# Substitutions in an antibody Fv against a helix-turn-helix transcriptional regulator

The target was a helix-turn-helix transcriptional regulator from Paenibacillaceae: MLSKLRQLRLQKGISQTYISKRLGFKHPSGYANIEMGRNRLSFEDAVIVADILGVEVSELQEDKVFFEQKLHVESKTSA

The starting Fv had these heavy (HC) and light (LC) chains, each numbered sequentially: VH: QVQLVQSGAEVKKPGASVKVSCKASGYTFTGDLIHWVRQAPGQGLEWMGYILPSQGFTKYNEKFRGKATMTSDTSASTAYMELSSLRSDDTAVYYCARGDQEELIFDYWGQGTTVTVSS VL: DIVMTQSPSTLSASVGDRVTITCKASQDVFWSLAWYQQKPGKAPKLLISDADNLESGVPSRFSGSGSGTEFTLTISSLQPDDFATYFCQQASITPNTFGQGTKLEIK

Co-folded model of the target and the binder:
């Protein structure tokens, strides 16, 4: 349930295959697995995805979209 | 098993509107896109747009923006498409179709609704 | 918009023949290409998704190939039930666009 990514992609009218190829995956499942939460999206790939979707990278980090590691890091940032 | 059943044929005069329904069964209606595709007599197929019923958001082919309005009623598992300001060149068969895993390929189609616009 | 061009527009063939229909895209659609069969008075039926993926219940005499901008649909041995109109459709980016169709006729 990565509905934010799916919503943004559908608003643009773009297939998962299109994004997979733009990220350099050999198979269409590369990006599909990220939308399903099976794989993580690296920061470098997140920049590419944000550009394709016409949003800021921070919008992709917003709460539960992906980057569970970043959510854990953010909860501990104040020193 | 998966089935899309559309409302019956319509005969309309220019300037009128028509609302076509598409009732889904055999799957979870809210999770998959419903597309609308038209076919003028003796012609090929034209994609008109889609709706995602769970979120209610739509994407239109710009050619049909302002002509077509897509809505859904999740409690009735039904998608709707309304055509406004009908003209004779709106005469066509209108299909609803479900998006597949890739969401932009159509794995199940309604039987089609013929809309005829004549004076 | 991505323009899809099918050839031929009409194809005459006999039962038992091997036939090939081609579809060209005006830009790279990767493997996001579908083939549909439509009989008179009926809705289209999905035959092939993702360029070469045969849909469940579709006879194995149908096959698809290609990627990028050039695609083919092959029927290895025509049967009477196969005389219909065939459409390709790109599914890479909206608006989804279809080829103009290929009418497959007896004889």
């Amino acid at each position: 349930m990565l509905s934010k990514l799916r919503q943004l992609r559908l608003q643009k009218g773009i297939s998962q295959t299109y994004i997979s190829k733009r990220l350099g995956f050999k198979h269409p499942s590369g990006y599909a697995n990220i939308e399903m939460g099976r794989n993580r999206l690296s920061f470098e790939d997140a920049v590419i995805v944000a550009d394709i979707l016409g949003v800021e990278v921070s919008e992709l980090q917003e709460d539960k979209v992906f980057f569970e590691q970043k959510l854990h890091v953010e909860s501990k940032t104040s020193a | 098993q998966v089935q899309l059943v559309q409302s019956g044929a319509e005969v309309k005069k220019p300037g009128a509107s028509v609302k076509v329904s598409c009732k889904a069964s055999g799957y979870t209606f809210t999770g998959d896109l419903i597309h609308w595709v038209r076919q003028a007599p003796g012609q090929g197929l034209e994609w008109m747009g889609y709706i995602l019923p769970s979120q209610g958001f739509t994407k239109y082919n710009e050619k049909f923006r302002g002509k077509a309005t897509m809505t859904s009623d999740t409690s009735a598992s039904t998608a709707y498409m309304e055509l406004s300001s009908l003209r004779s060149d709106d005469t066509a068969v209108y299909y609803c179709a479900r998006g597949d895993q890739e969401e932009l390929i159509f794995d199940y189609w309604g039987q089609g609704t013929t809309v005829t616009v004549s004076s | 918009d991505i323009v899809m061009t099918q050839s031929p527009s009409t194809l005459s063939a006999s039962v038992g023949d091997r036939v090939t229909i081609t579809c060209k895209a005006s830009q790279d659609v990767f493997w996001s290409l579908a083939w549909y069969q439509q009989k008179p008075g009926k809705a289209p039926k999905l035959l092939i998704s993702d360029a070469d993926n045969l849909e469940s219940g579709v006879p194995s005499r149908f096959s698809g190939s290609g990627s990028g901008t050039e695609f083919t649909l092959t029927i290895s041995s025509l049967q009477p039930d196969d005389f219909a109109t065939y459409f390709c459709q790109q599914a890479s980016i909206t608006p989804n666009t279809f080829g103009q169709g290929t009418k497959l006729e007896i004889k």

All structures and outcomes described here are computed predictions, plausible but untested by experiment.

## Trial 1: LC S92->L

In the LC S92->L variant, the predicted interaction with the target was strengthened. This CDR-L3 position hydrogen-bonded to target S15 through its backbone, so leucine could keep those bonds while adding packing against target T17 and Y18. Nearby, LC W31 gained a hydrogen bond to target T17, and LC F30 lost contact with target Y18. The extra buried surface probably explained the gain, and the substitution was carried forward.

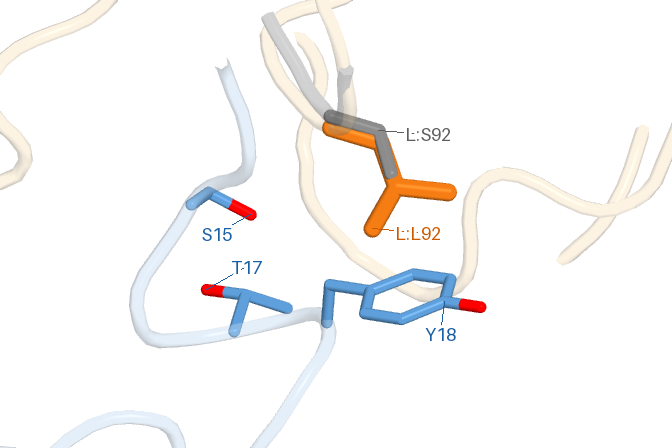
LC S92->L, with the old side chain in gray, the new one in orange and target S15, T17 and Y18 in blue. Dashes in these pictures mark polar contacts in a single prediction; a bond that most other predictions lack is treated as absent in the text.

## Trial 2: LC W31->K

For LC W31->K, predicted affinity stayed level with the best design so far. The CDR-L1 tryptophan had touched target T17, K21 and P28, whereas lysine found no lasting partner. The HC E103 salt bridges also disappeared, but new backbone hydrogen bonds from HC Q101 to target R9 and from HC E102 to target Q16 may have compensated. The substitution was not kept.

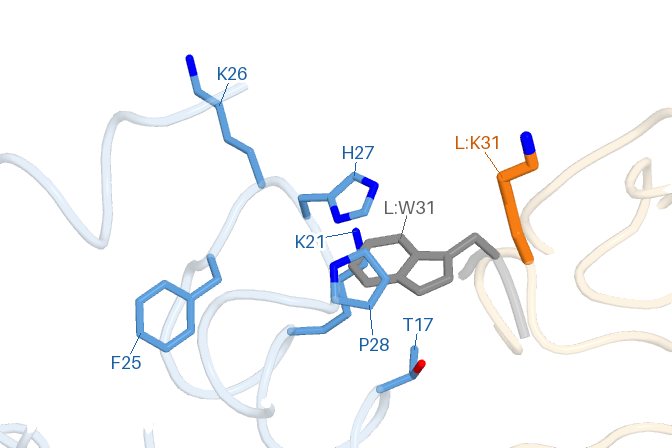
LC W31->K beside target T17, K21 and the stretch from F25 to P28.

## Trial 3: LC F30->Y

In the LC F30->Y variant, modelled recognition of the target about equalled that of the best design so far. Tyrosine preserved the ring's contact with target K21 and also reached target T17. Its hydroxyl formed no new hydrogen bond, and phenylalanine stayed.

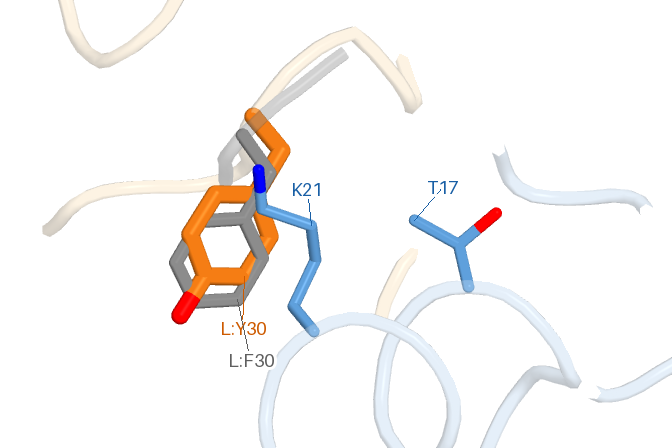
LC F30->Y with target T17 and K21.

## Trial 4: HC L104->V + LC A91->L + LC L92->I

This trial modelled HC L104->V + LC A91->L + LC L92->I, which appeared to impair binding. The shorter valine at HC 104 lost leucine's packing against target S15. LC I92 retained its predecessor's contacts, and LC 91 remained marginal. The lost CDR-H3 packing was a plausible cause, although the combination could not establish that. All three were discarded.

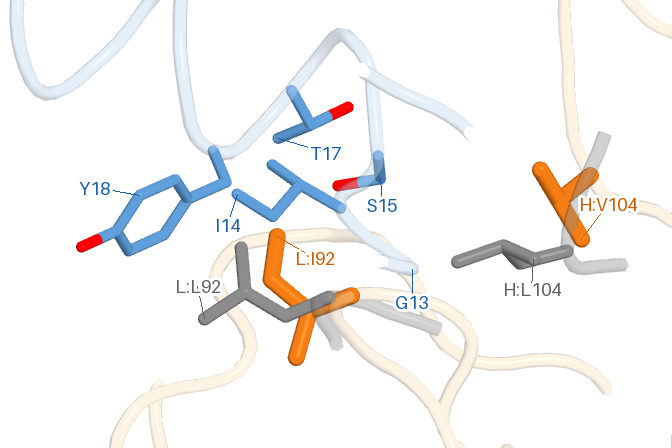
LC L92->I and HC L104->V near target G13, I14, S15, T17 and Y18.

## Trial 5: HC Y50->P

With HC Y50->P, the antibody was predicted to bind less tightly. The CDR-H2 tyrosine had hydrogen-bonded to the backbone of target L10. Proline, with neither the reach nor a hydrogen-bond donor, made no stable contact and may also have strained the local backbone. New packing of HC L52 and HC Q55 against target L2 apparently fell short of compensating, so tyrosine was retained.

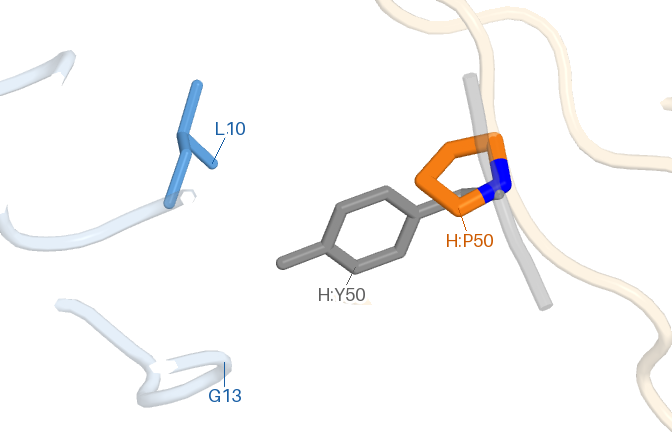
HC Y50->P with target L10 and G13.

## Trial 6: HC D32->E + HC E103->A + LC T94->L

The HC D32->E + HC E103->A + LC T94->L variant was predicted to associate far less readily than the best design so far. Alanine at HC 103 removed the salt bridges to target R6 and R9. LC L94 kept the backbone pairing with target G13 but lacked the hydroxyl that threonine had bonded to it. HC 32 lost only a glancing contact with target R6. These polar losses may have added up, though their shares were unresolved, and the set was dropped.

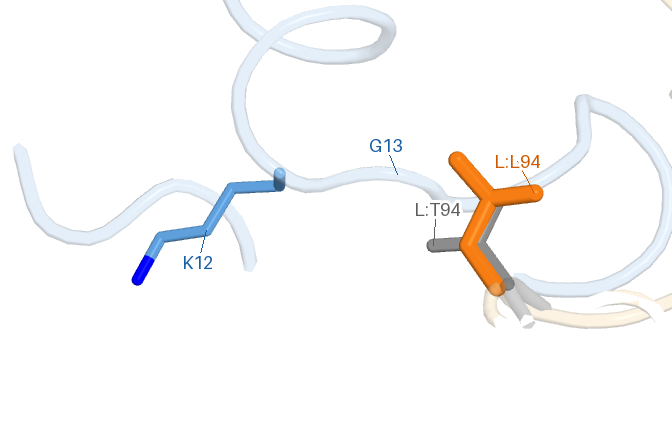
LC T94->L beside target K12 and G13.

## Trial 7: HC Q55->V

In the HC Q55->V variant, the computed interaction with the target was preserved. Glutamine had rested against target Q7, which the shorter valine only grazed. That contact therefore seemed to contribute little, and the variant was set aside.

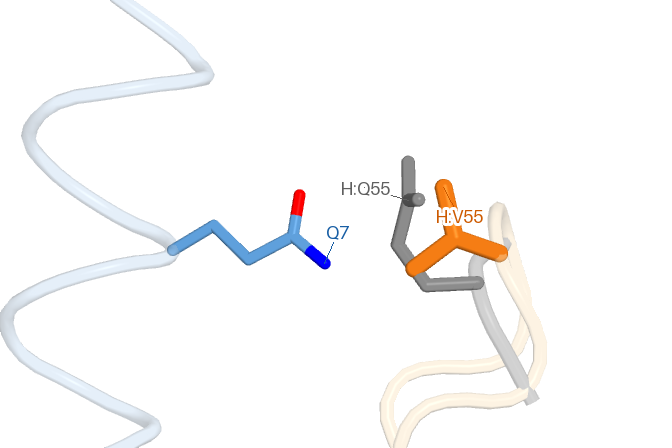
HC Q55->V next to target Q7.

## Trial 8: LC A91->L

For LC A91->L alone, predicted affinity was essentially flat. Like alanine, leucine scarcely reached target S15. The contact of HC K59 with target G13 and the hydrogen bond from LC W31 to target T17 were lost, as in trial 4. That earlier setback thus probably involved one or both of its other substitutions. Alanine stayed.

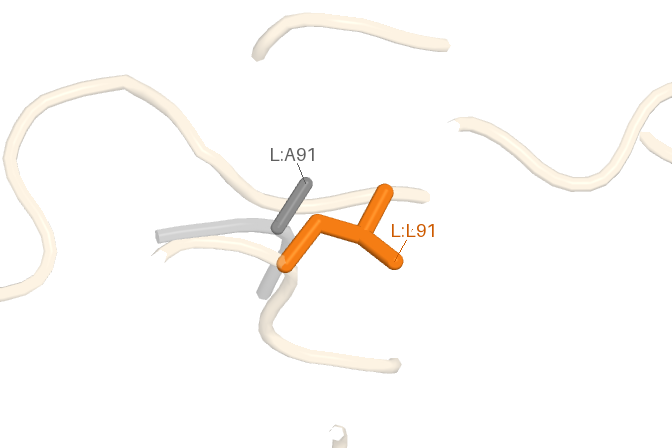
LC A91->L, with no target residue close enough to be drawn.

## Trial 9: HC F57->L

In the HC F57->L variant, predicted recognition of the target improved over the best design so far. Leucine kept phenylalanine's contacts with target L10 and Q11 and added target Q7, while HC L52 settled against target R6. A smaller, branched hydrophobic side chain may have fitted this helix face better than a flat ring. The substitution joined LC S92->L.

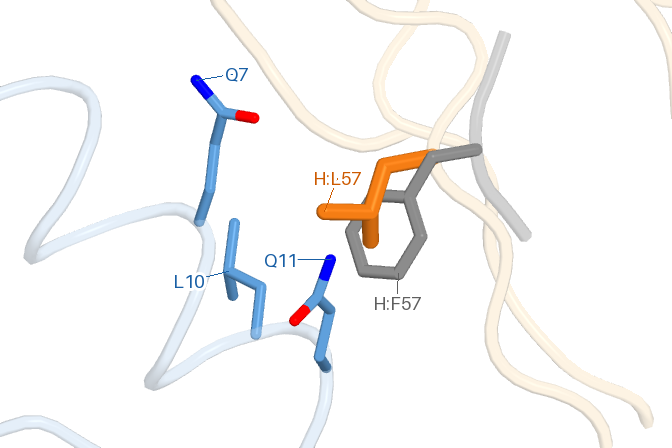
HC F57->L with target Q7, L10 and Q11.

## Trial 10: HC G31->D + HC Q101->D + HC F106->M

Modelled together, HC G31->D + HC Q101->D + HC F106->M appeared to leave binding unaffected. HC 31 still bonded to target R6 through its backbone, HC 101 only brushed target Q16, and HC 106 stayed out of contact. LC S32 gained a hydrogen bond to target T17, but neither aspartate formed a salt bridge, which may be why the added charge brought nothing. None was kept.

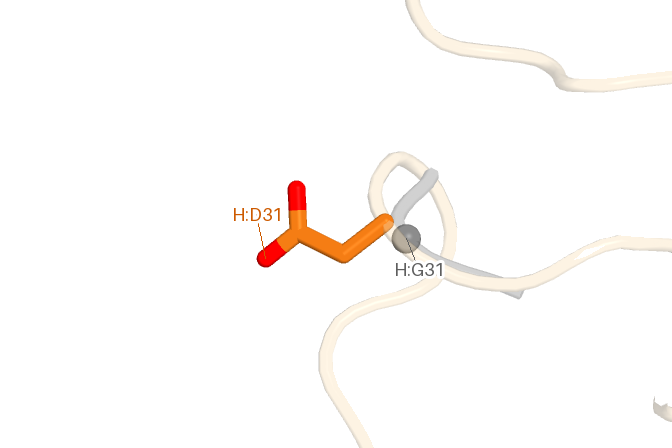
HC G31->D, with no target residue near enough to be shown.

## Trial 11: LC I93->V

With LC I93->V, the antibody was expected to bind about as tightly as before. Valine, one carbon smaller, maintained the packing against target I14 and also touched target Y18. The added contact brought no evident benefit, and isoleucine remained.

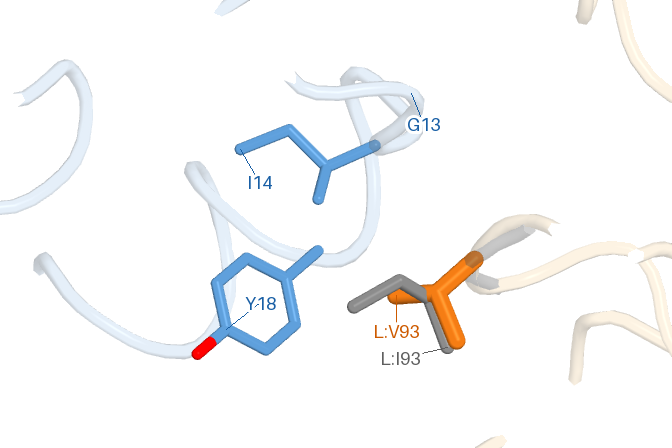
LC I93->V near target G13, I14 and Y18.

## Trial 12: LC I93->L

The LC I93->L variant was predicted to associate about as readily as the best design so far. Leucine likewise met target I14 and added target Y18. The position seemed to tolerate aliphatic side chains of differing shape, and the design was left unchanged.

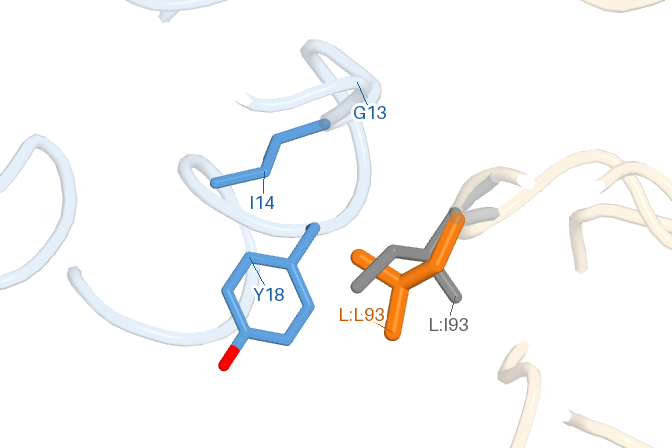
LC I93->L near target G13, I14 and Y18.

## Trial 13: HC E103->W

In the HC E103->W variant, the modelled interaction with the target was weakened. Glutamate had paired with target R6 and R9, whereas the neutral, bulky tryptophan only skimmed target P28. Neighbouring HC E102 also lost its hydrogen bond to target T17. Together with trial 6, this suggested that the arginines favored an acidic partner, although trial 2 had lost the same bridges without a net cost. Glutamate was retained.

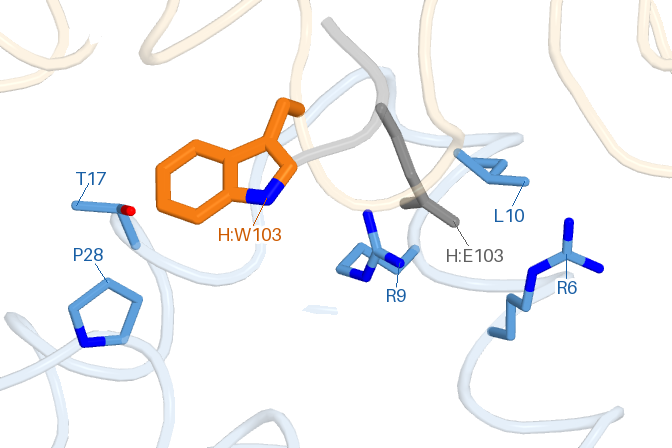
HC E103->W with target R6, R9, L10, T17 and P28.

## Trial 14: HC K59->A + LC W31->V + LC S32->A

For HC K59->A + LC W31->V + LC S32->A, computed affinity held steady. HC A59 gave up lysine's hydrogen bond to the backbone of target Q11 and its contact with target G13. LC V31 kept target P28 but lost target T17 and K21. In exchange, LC A32 and LC F30 met target T17, LC D28 reached target K21, and the LC A91 backbone bonded to target S15. Gains and losses perhaps cancelled, and the set was not adopted.

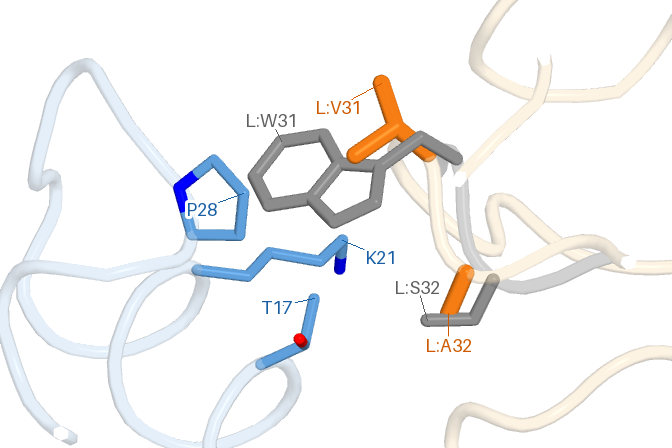
LC W31->V and LC S32->A beside target T17, K21 and P28.

## Trial 15: HC Q55->V + HC L104->F + LC W31->E

In the HC Q55->V + HC L104->F + LC W31->E variant, predicted recognition surpassed that of the best design so far. Where leucine had touched only target S15, HC F104 spread across target L10, G13, I14 and S15. LC E31 traded tryptophan's packing for a salt bridge with target K21, and HC V55 lay against target Q7 as glutamine had.

Since HC Q55->V had been neutral alone, the broader packing, the new charge pair or both probably supplied the gain. All three were carried forward.

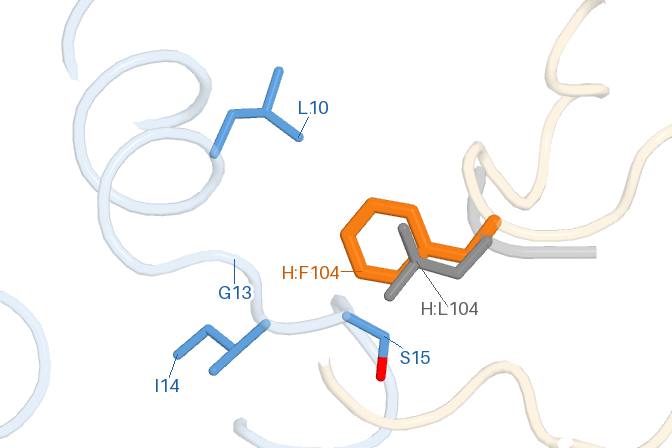
HC L104->F with target L10, G13, I14 and S15.

## Trial 16: HC L57->W

The substitution modelled here was HC L57->W, and it appeared to impair binding. Tryptophan kept target Q7 and L10 and reached target L2 and R6, but lost target Q11. Meanwhile, HC V55 shifted from target Q7 to L2, and HC F104 left target L10. The large ring may have disturbed its neighbours' fit, in keeping with leucine's earlier advantage over phenylalanine. Leucine stayed.

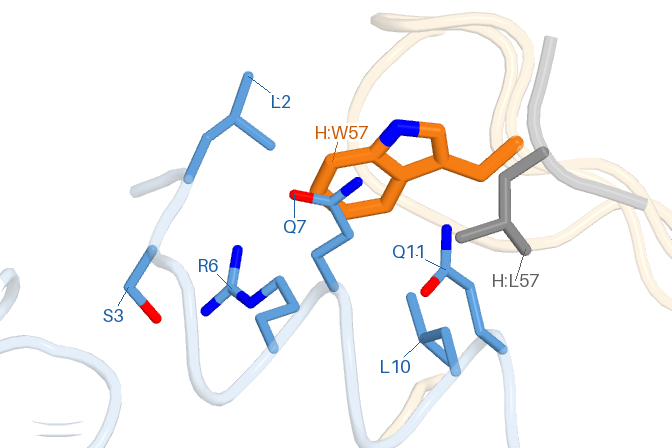
HC L57->W among target L2, S3, R6, Q7, L10 and Q11.

## The resulting design

The best design overall came from trial 15 and carried HC Q55->V + HC F57->L + HC L104->F + LC W31->E + LC S92->L. It was predicted to bind far better than the starting Fv, with a confidently modelled interface.

Its sequence was: VH: QVQLVQSGAEVKKPGASVKVSCKASGYTFTGDLIHWVRQAPGQGLEWMGYILPSVGLTKYNEKFRGKATMTSDTSASTAYMELSSLRSDDTAVYYCARGDQEEFIFDYWGQGTTVTVSS VL: DIVMTQSPSTLSASVGDRVTITCKASQDVFESLAWYQQKPGKAPKLLISDADNLESGVPSRFSGSGSGTEFTLTISSLQPDDFATYFCQQALITPNTFGQGTKLEIK

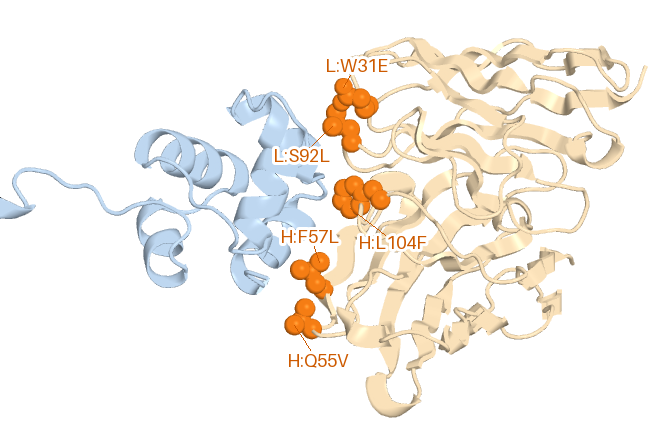
The final complex, with the target in pale blue, the antibody in pale orange and the substituted side chains as orange spheres.

## What the predictions favored

Along the target helix from R6 to K12, the predictions favored an acid at HC 103 facing target R6 and R9, tyrosine at HC 50 to bond with the backbone of target L10, and a medium-sized aliphatic residue at HC 57.

The target's G13 to S15 loop was held by backbone hydrogen bonds from LC 92 and LC 94, supported by the hydroxyl of LC T94. Leucine at LC 92 extended the packing to target T17 and Y18. An aromatic ring at HC 104 over the loop and an acid at LC 31 opposite target K21 were favored as part of a combination, with their separate contributions unknown.

LC 30, LC 31, LC 91, LC 93 and HC 55 tolerated the single substitutions tried. The predictions argued against proline at HC 50, aromatic bulk at HC 57 and removing the charge at HC 103. Less certainly, because these were tried only in combinations, they also disfavored shortening HC 104 and losing the hydroxyl at LC 94.